Substitutions in a minibinder against a Corallococcus SRPBCC family protein

The binder covered a mixed surface on an SRPBCC family protein from Corallococcus: strands bearing charged side chains and a valine, loops containing glycine and proline, and a helix with a hydrophobic patch. Two helices of the 82-residue minibinder lay across this site. All structures and outcomes here came from computational prediction, and none was measured in an experiment.

Target sequence: MAEAYASQLIQAPADVVWDRVGGFDSLPRWHPGVVSSERVTRPDSGLLRRLTTRDGEVYLEARLAYDSNARSYAYEMVEGPLPVRDYVAKLRVTPVTATGQTFVEWHATFRLAPGHEGEAAALSQWIREEFFARGLRGLAHTFLPPPPRVPAPELEWRR

Starting binder sequence: SSENLPPEERRRRIDEIRKEAHELQAELWKAIAHTTDPERLEEVKELKRRLNRLVRDMLRTGEFDSEEFDEIFEEVRELLAR

The predicted pose of the binder on its target:
């Protein structure tokens, strides 16, 4: 059983962060590696998302659990171009009560597809760094104030 | 081309192409992870982008060109064999 984990401290209250990330279709609005997410509904399945990445890869993922009180959801990879099986992931949003900030965690467990067992460490590192950590850094950036627009003459006199 | 196929055969063909493409995408991921030569790395990445685009377009539209997929599958296999 292989794992990937990343976490990020976000400069915003947990309910605000959850409003941004808790929708299963939200990834394109905050994850710089995801260009689109489409809802797919199957008669025998719950909610699925079809993700298209900046690199043109397509992932089909099924939501397994959603808990707005715990500010978490879990999902599995149904189809995708990675050599995994039994891939389950969870995203969780937790308030840091001492500071009013938010701690976001993204965690996956998976097995390697047959013939790929020797690649566990490299794949775990790629998922952690290029998907989870990159996404969470992008999320954190959506809470930074935008730089001021500067019509040069007007802004200069106000100081 | 997929436009000339009965719907049931087109669906089967799409499934076959998707499964083969996903296997090659996994091998290209492995090549990217293990390649240190910058010129080869860029070559692997470019071929992965081309394959990804064809797969994405097929899954979005339900249409494909068999000759395009045959050509890119061969290119991928030849690259991986080097």
């Amino acid at each position: 059983m292989a794992e990937a984990y990343a976490s990020q401290l976000i400069q915003a209250p947990a309910d605000v962060v959850w409003d941004r990330v808790g929708g299963f279709d939200s990834l394109p609005r905050w994850h710089p590696g995801v260009v689109s997410s489409e809802r797919v509904t199957r008669p025998d399945s719950g909610l699925l998302r079809r993700l298209t990445t900046r690199d043109g890869e397509v992932y089909l993922e099924a939501r397994l659990a959603y808990d707005s009180n715990a500010r978490s959801y879990a999902y599995e990879m149904v189809e995708g171009p990675l050599p995994v099986r039994d891939y389950v992931a969870k995203l969780r949003v937790t308030p840091v009560t001492a500071t009013g900030q938010t701690f976001v965690e993204w965690h996956a467990t998976f097995r390697l597809a047959p013939g790929h067992e020797g690649e566990a460490a490299a794949l775990s590192q790629w998922i952690r760094e290029e998907f989870f950590a990159r996404g969470l850094r992008g999320l954190a950036h959506t809470f930074l104030p935008p730089p001021p627009r500067v019509p040069a003459p007007e802004l200069e006199w106000r100081r | 081309s997929s436009e000339n196929l009965p719907p049931e055969e087109r669906r089967r063909r799409i499934d076959e192409i998707r499964k083969e493409a996903h296997e090659l995408q996994a091998e290209l991921w492995k090549a990217i992870a293990h390649t240190t030569d910058p010129e080869r790395l860029e070559e692997v990445k470019e071929l992965k982008r081309r394959l990804n685009r064809l797969v994405r377009d097929m899954l979005r539209t339900g249409e494909f060109d068999s000759e395009e997929f045959d050509e890119i599958f061969e290119e991928v296999r030849e690259l991986l064999a080097r």

In the starting model, binder helix 1 ran from target Glu79 past Pro81 and Pro83 to the patch formed by Ala122, Leu123 and Trp126. Helix 2 lay against target Thr52 and the stretch from Asp55 to Val58.

1. Asn52→Asp, in binder helix 2, was predicted to weaken binding. The asparagine had hydrogen-bonded to the backbone of target Asp55 and rested against Gly56 and Glu57, whereas the variant could not be placed with confidence. Aspartate lacks the amide's hydrogen-bond donor, and its charge probably suited these acidic neighbours poorly.

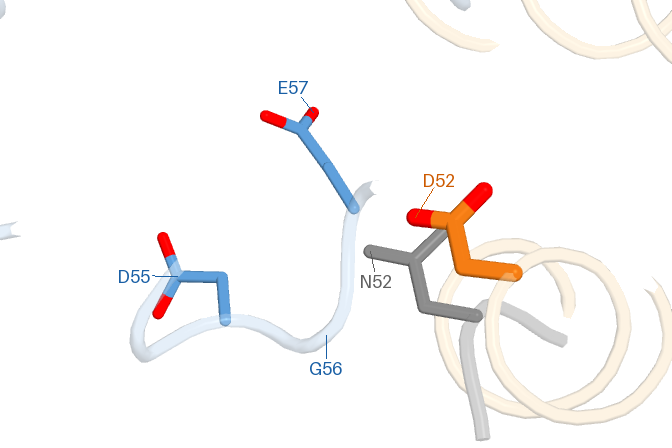
Binder Asn52→Asp beside target Asp55, Gly56 and Glu57, with the old side chain gray, the new one orange and target residues blue. Each close-up shows one of several predicted models, with close polar atoms joined by dashes; some don't hold up in repeat predictions, and the text doesn't count them.

2. Asn52→Lys also gave a poorer predicted binder than the starting design. No reliable pose emerged, although a positive charge might have seemed a good match for target Asp55 and Glu57. This suggested that the short amide's fit against the backbone mattered more than charge, and Asn52 stayed.

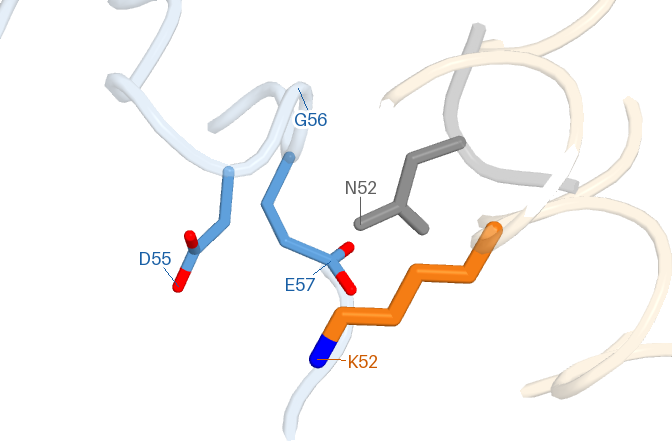
Binder Asn52→Lys beside target Asp55, Gly56 and Glu57.

3. Leu59→Tyr, in helix 2, was predicted to strengthen binding and was carried forward. Leucine had touched only target Val58, while tyrosine reached Arg50 as well, plausibly because its ring offered a broad face to the long arginine side chain. Elsewhere, binder Lys30 gained contact with target His116, while binder Asn52 and Arg56 lost contact with target Glu57 and Val58, respectively.

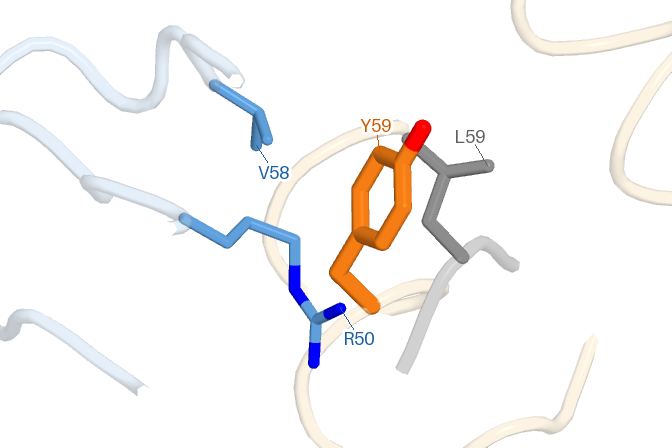
Binder Leu59→Tyr with target Arg50 and Val58.

4. Trp29→Phe in helix 1, with Arg40→Lys in helix 2, made a better predicted binder, and both were kept. Phenylalanine retained tryptophan's contacts with target Pro83, Leu123 and Trp126 but gave up Glu119 and Ala122. New hydrogen bonds joined binder His34 to target Glu119 and binder Tyr59 to target Glu79. Position 40 had no consistent target contact in either form, so a better fit of the smaller ring was the likelier explanation, though neither substitution was tried alone.

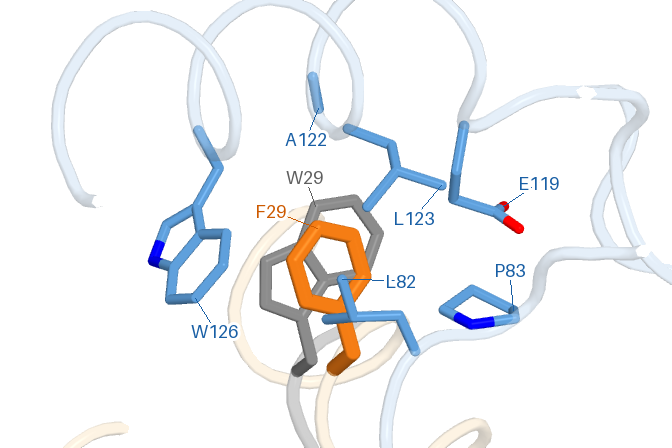
Binder Trp29→Phe among target Pro83, Glu119, Ala122, Leu123 and Trp126.

5. Phe29→Met with Tyr59→Leu was predicted to weaken binding greatly, and the pair was dropped. It removed one ring from target Pro83, Leu123 and Trp126 and another from target Arg50 and Val58, leaving no dependable pose. Hydrophobic character alone seemed insufficient, although the two effects could not be separated.

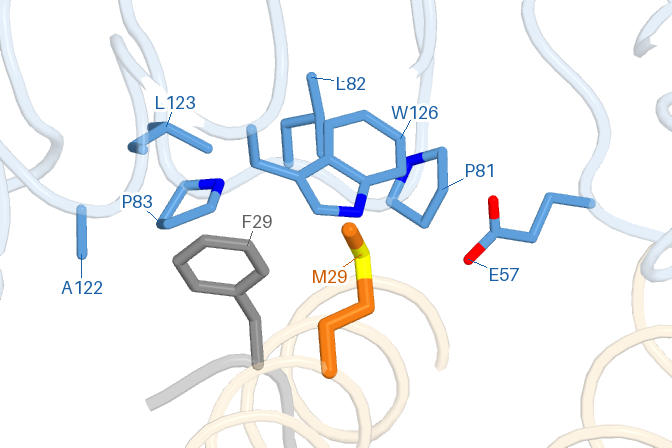
Binder Phe29→Met near target Pro83, Leu123 and Trp126.

6. His22→Arg in helix 1, with Tyr59→Ile, produced a far poorer predicted binder. Histidine had lain against target Gly80, and tyrosine had engaged Arg50, Val58 and Glu79; the variant's placement was uncertain. Arginine may have been too long for the close approach to the loop, and isoleucine lacked tyrosine's reach and hydroxyl. Neither was kept.

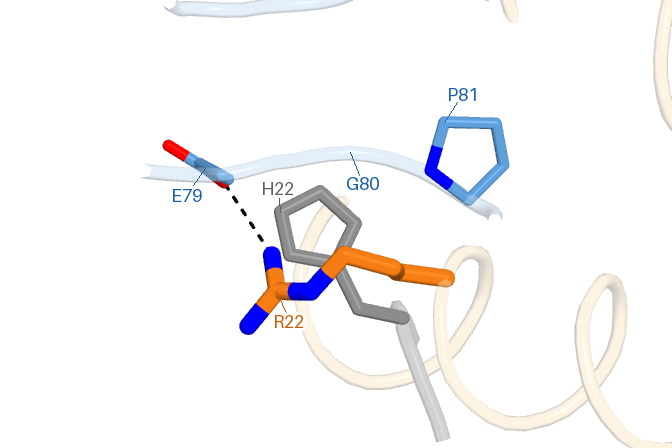
Binder His22→Arg near target Glu79, Gly80 and Pro81.

7. Ala33→Val, in helix 1, strengthened predicted binding and gave the best design so far. Alanine had only grazed target Ala122, whereas valine nestled against both Ala122 and Glu119. Its two extra carbons probably filled a gap beside the target helix. Binder Lys30 also gained a hydrogen bond to the backbone of target Gly115.

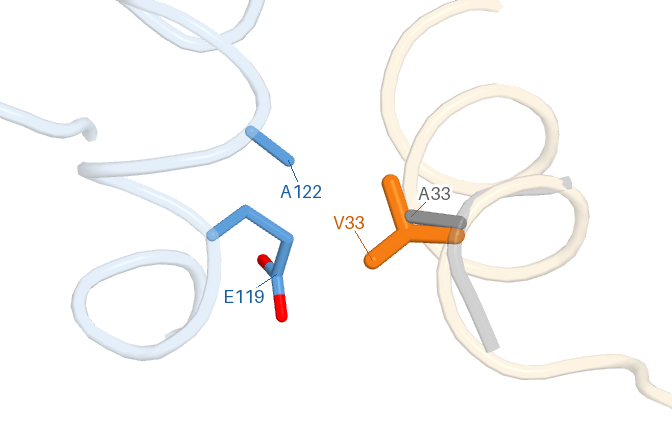
Binder Ala33→Val with target Glu119 and Ala122.

8. Glu27→Phe in helix 1, with Asn52→Phe, sharply weakened predicted binding and was discarded. Glutamate had hydrogen-bonded to target His116, and asparagine to the backbone of target Asp55. A phenylalanine side chain could supply neither bond, which may explain why no convincing complex was found.

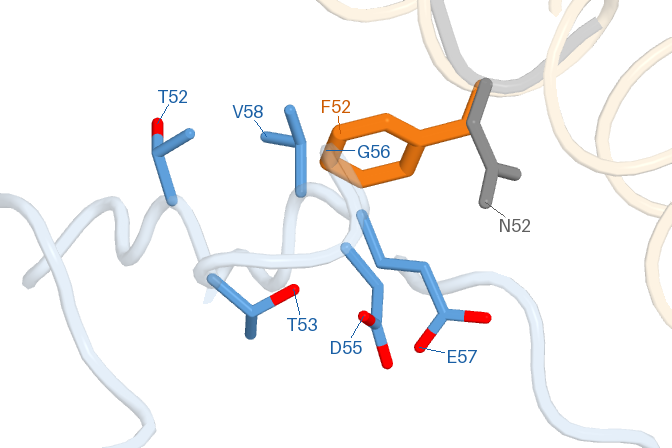
Binder Asn52→Phe, laid onto the earlier design's pose, near target Asp55, Gly56 and Glu57.

9. Arg53→Phe, in helix 2, left predicted binding about unchanged and was not adopted. Arginine had made no lasting target contact, while phenylalanine lay against target Asp55 and Gly56. Binder Arg18, His22 and Arg56 also gained packing against target Glu79, Pro81 and Gly56, respectively. The contacts did not explain the lack of benefit.

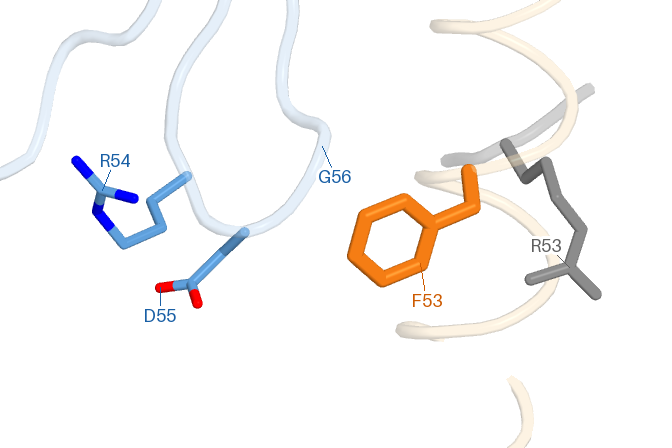
Binder Arg53→Phe beside target Arg54, Asp55 and Gly56.

10. Arg49→Leu with Arg53→Phe, a turn apart in helix 2, was predicted to strengthen binding, and both were carried forward. Neither arginine had engaged the target steadily; now leucine met target Asp55, and phenylalanine covered Asp55 and Gly56. Comparison with variant 9 showed that Leu49 made the difference, at least alongside Phe53, perhaps by completing a snug surface over the loop. The gain came even though binder Asp15 approached the like-charged target Glu79, binder Tyr59 lost its hydrogen bond to that residue, and binder Phe29 lost contact with target Pro83.

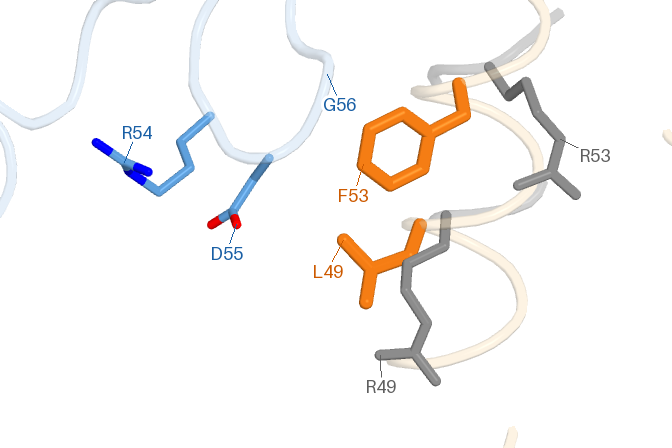
Binder Arg49→Leu and Arg53→Phe beside target Arg54, Asp55 and Gly56.

11. Ala26→Glu, in helix 1, made a much poorer predicted binder and was rejected. Alanine's methyl group had sat against target Pro83, and with glutamate there the binder had no trustworthy pose. Burying a charge against this nonpolar part of the loop was a likely cost.

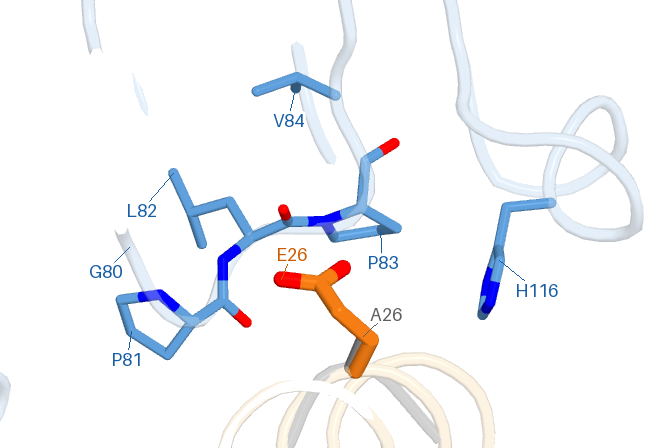
Binder Ala26→Glu, laid onto the earlier design's pose, near target Pro81, Leu82 and Pro83.

12. Ala26→Trp with Val33→Gly was predicted to weaken binding, so neither was retained. Tryptophan kept the contact with target Pro83, added Leu82 and Leu123, and hydrogen-bonded to Glu119, but glycine lost valine's hold on target Glu119 and Ala122. Binder Phe29 also parted from target Leu123, and the hydrogen bonds to target His116 and Gly115 disappeared, although some other contacts formed. The bulky ring may have displaced its neighbours, or glycine may have destabilized the helix.

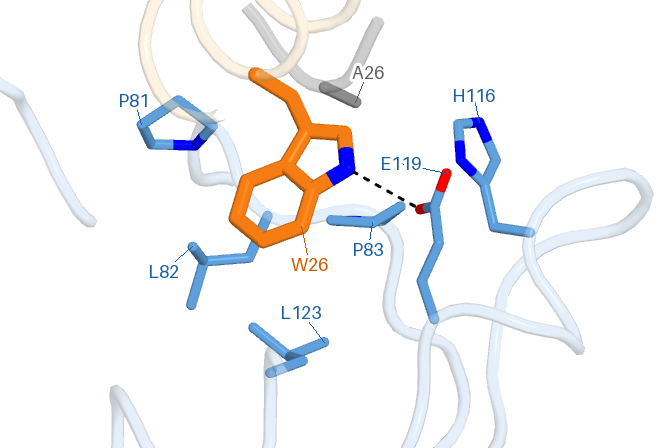
Binder Ala26→Trp among target Leu82, Pro83, Glu119 and Leu123.

13. Lys48→Asn with Tyr59→Leu, both in helix 2, gave a far poorer predicted binder than the best design so far. Lysine had formed a salt bridge with target Glu57, and tyrosine had lain against Arg50 and Val58. The variant could not be positioned reliably and was set aside. Losing the charge pair and losing the ring could both have contributed.

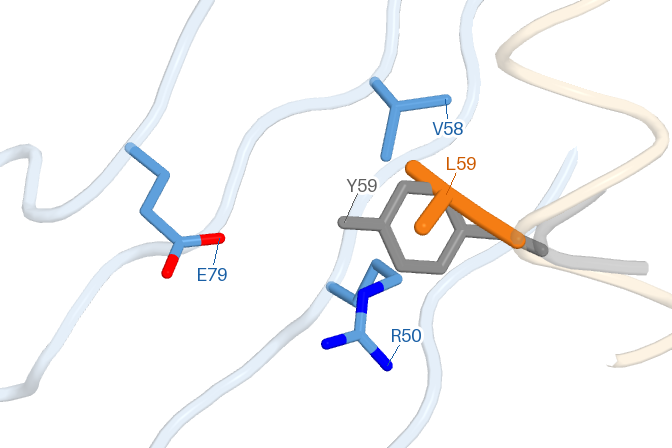
Binder Tyr59→Leu, laid onto the earlier design's pose, with target Arg50, Val58 and Glu79.

14. Glu27→Asp with Phe29→Arg was predicted to weaken binding severely and was not kept. The shorter aspartate only brushed target His116, where glutamate had made a hydrogen bond. Arginine kept contact with target Trp126, exchanged Leu123 for Leu82 and formed a salt bridge with Glu57. The binder shifted, and its Arg18 and His22 lost packing against target Glu79 and Pro81. The new salt bridge apparently did not make up for the disturbed fit of helix 1.

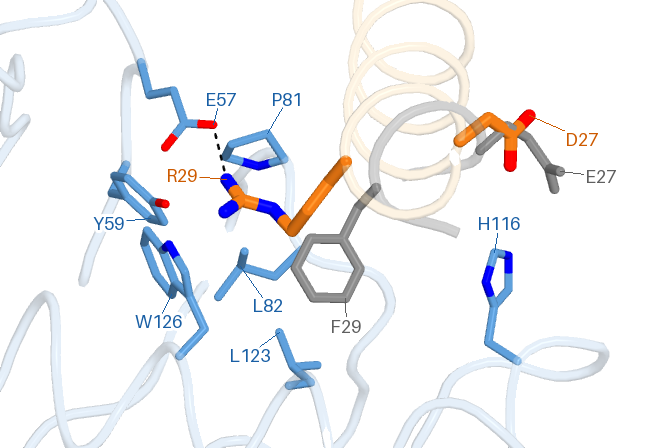
Binder Glu27→Asp and Phe29→Arg with target Glu57, Leu82, His116, Leu123 and Trp126.

15. Arg18→Lys in helix 1, with Asn52→Phe, yielded a much poorer predicted binder and was dropped. Arginine had both packed against target Glu79 and formed a salt bridge with it, while asparagine had bonded to the target Asp55 backbone. No credible pose remained. Because lysine preserved the charge, suspicion fell mainly on Phe52, but the pair could not establish that.

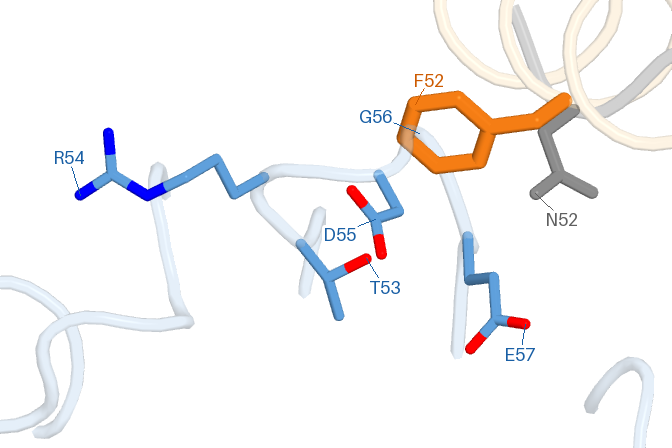
Binder Asn52→Phe, laid onto the earlier design's pose, beside target Arg54, Asp55, Gly56 and Glu57.

16. Asn52→His alone was predicted to weaken binding greatly, and asparagine was retained. Its hydrogen bond to the target Asp55 backbone and its contact with Gly56 gave way to an uncertain placement. Histidine can donate a hydrogen bond too, so the result suggested that this site was sensitive to size and geometry as well as polarity.

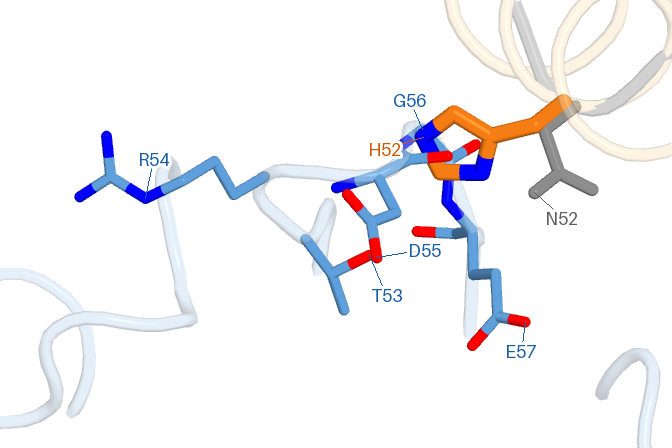
Binder Asn52→His, laid onto the earlier design's pose, beside target Asp55, Gly56 and Glu57.

The best design overall was variant 10, a far better predicted binder than the start, with a confidently modelled interface. It carried Trp29→Phe, Ala33→Val, Arg40→Lys, Arg49→Leu, Arg53→Phe and Leu59→Tyr.

Final binder sequence: SSENLPPEERRRRIDEIRKEAHELQAELFKAIVHTTDPEKLEEVKELKLRLNFLVRDMYRTGEFDSEEFDEIFEEVRELLAR

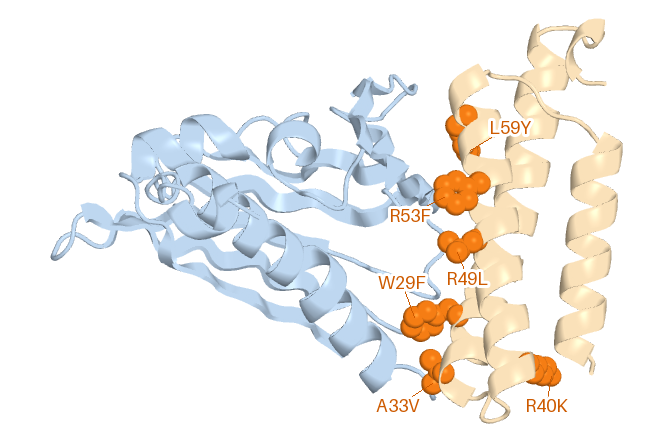
The whole final complex, with the target pale blue, the binder pale orange and the side chains that differ from the start shown as orange spheres.

On binder helix 1, the predictions favored nonpolar side chains sized to the surface: Ala26 against target Pro83, Phe29 on Leu123 and Trp126, and Val33 beside Glu119 and Ala122. Polar contacts flanked them, with binder Arg18 at target Glu79, His22 along the adjoining loop and Glu27 at target His116, though these three were changed only in paired substitutions.

On helix 2, the predictions favored the small amide of Asn52 against the target Asp55 backbone, hydrophobic Leu49 and Phe53 together over the same loop, and the ring of Tyr59 on target Arg50 and Val58. Binder Lys48 supplied a positive partner for target Glu57. They disfavored every replacement tried for Asn52, a negative charge at position 26, and the pairs that removed the ring at 29 or 59. Additional contacts did not by themselves strengthen predicted binding, particularly when they came at the expense of existing ones.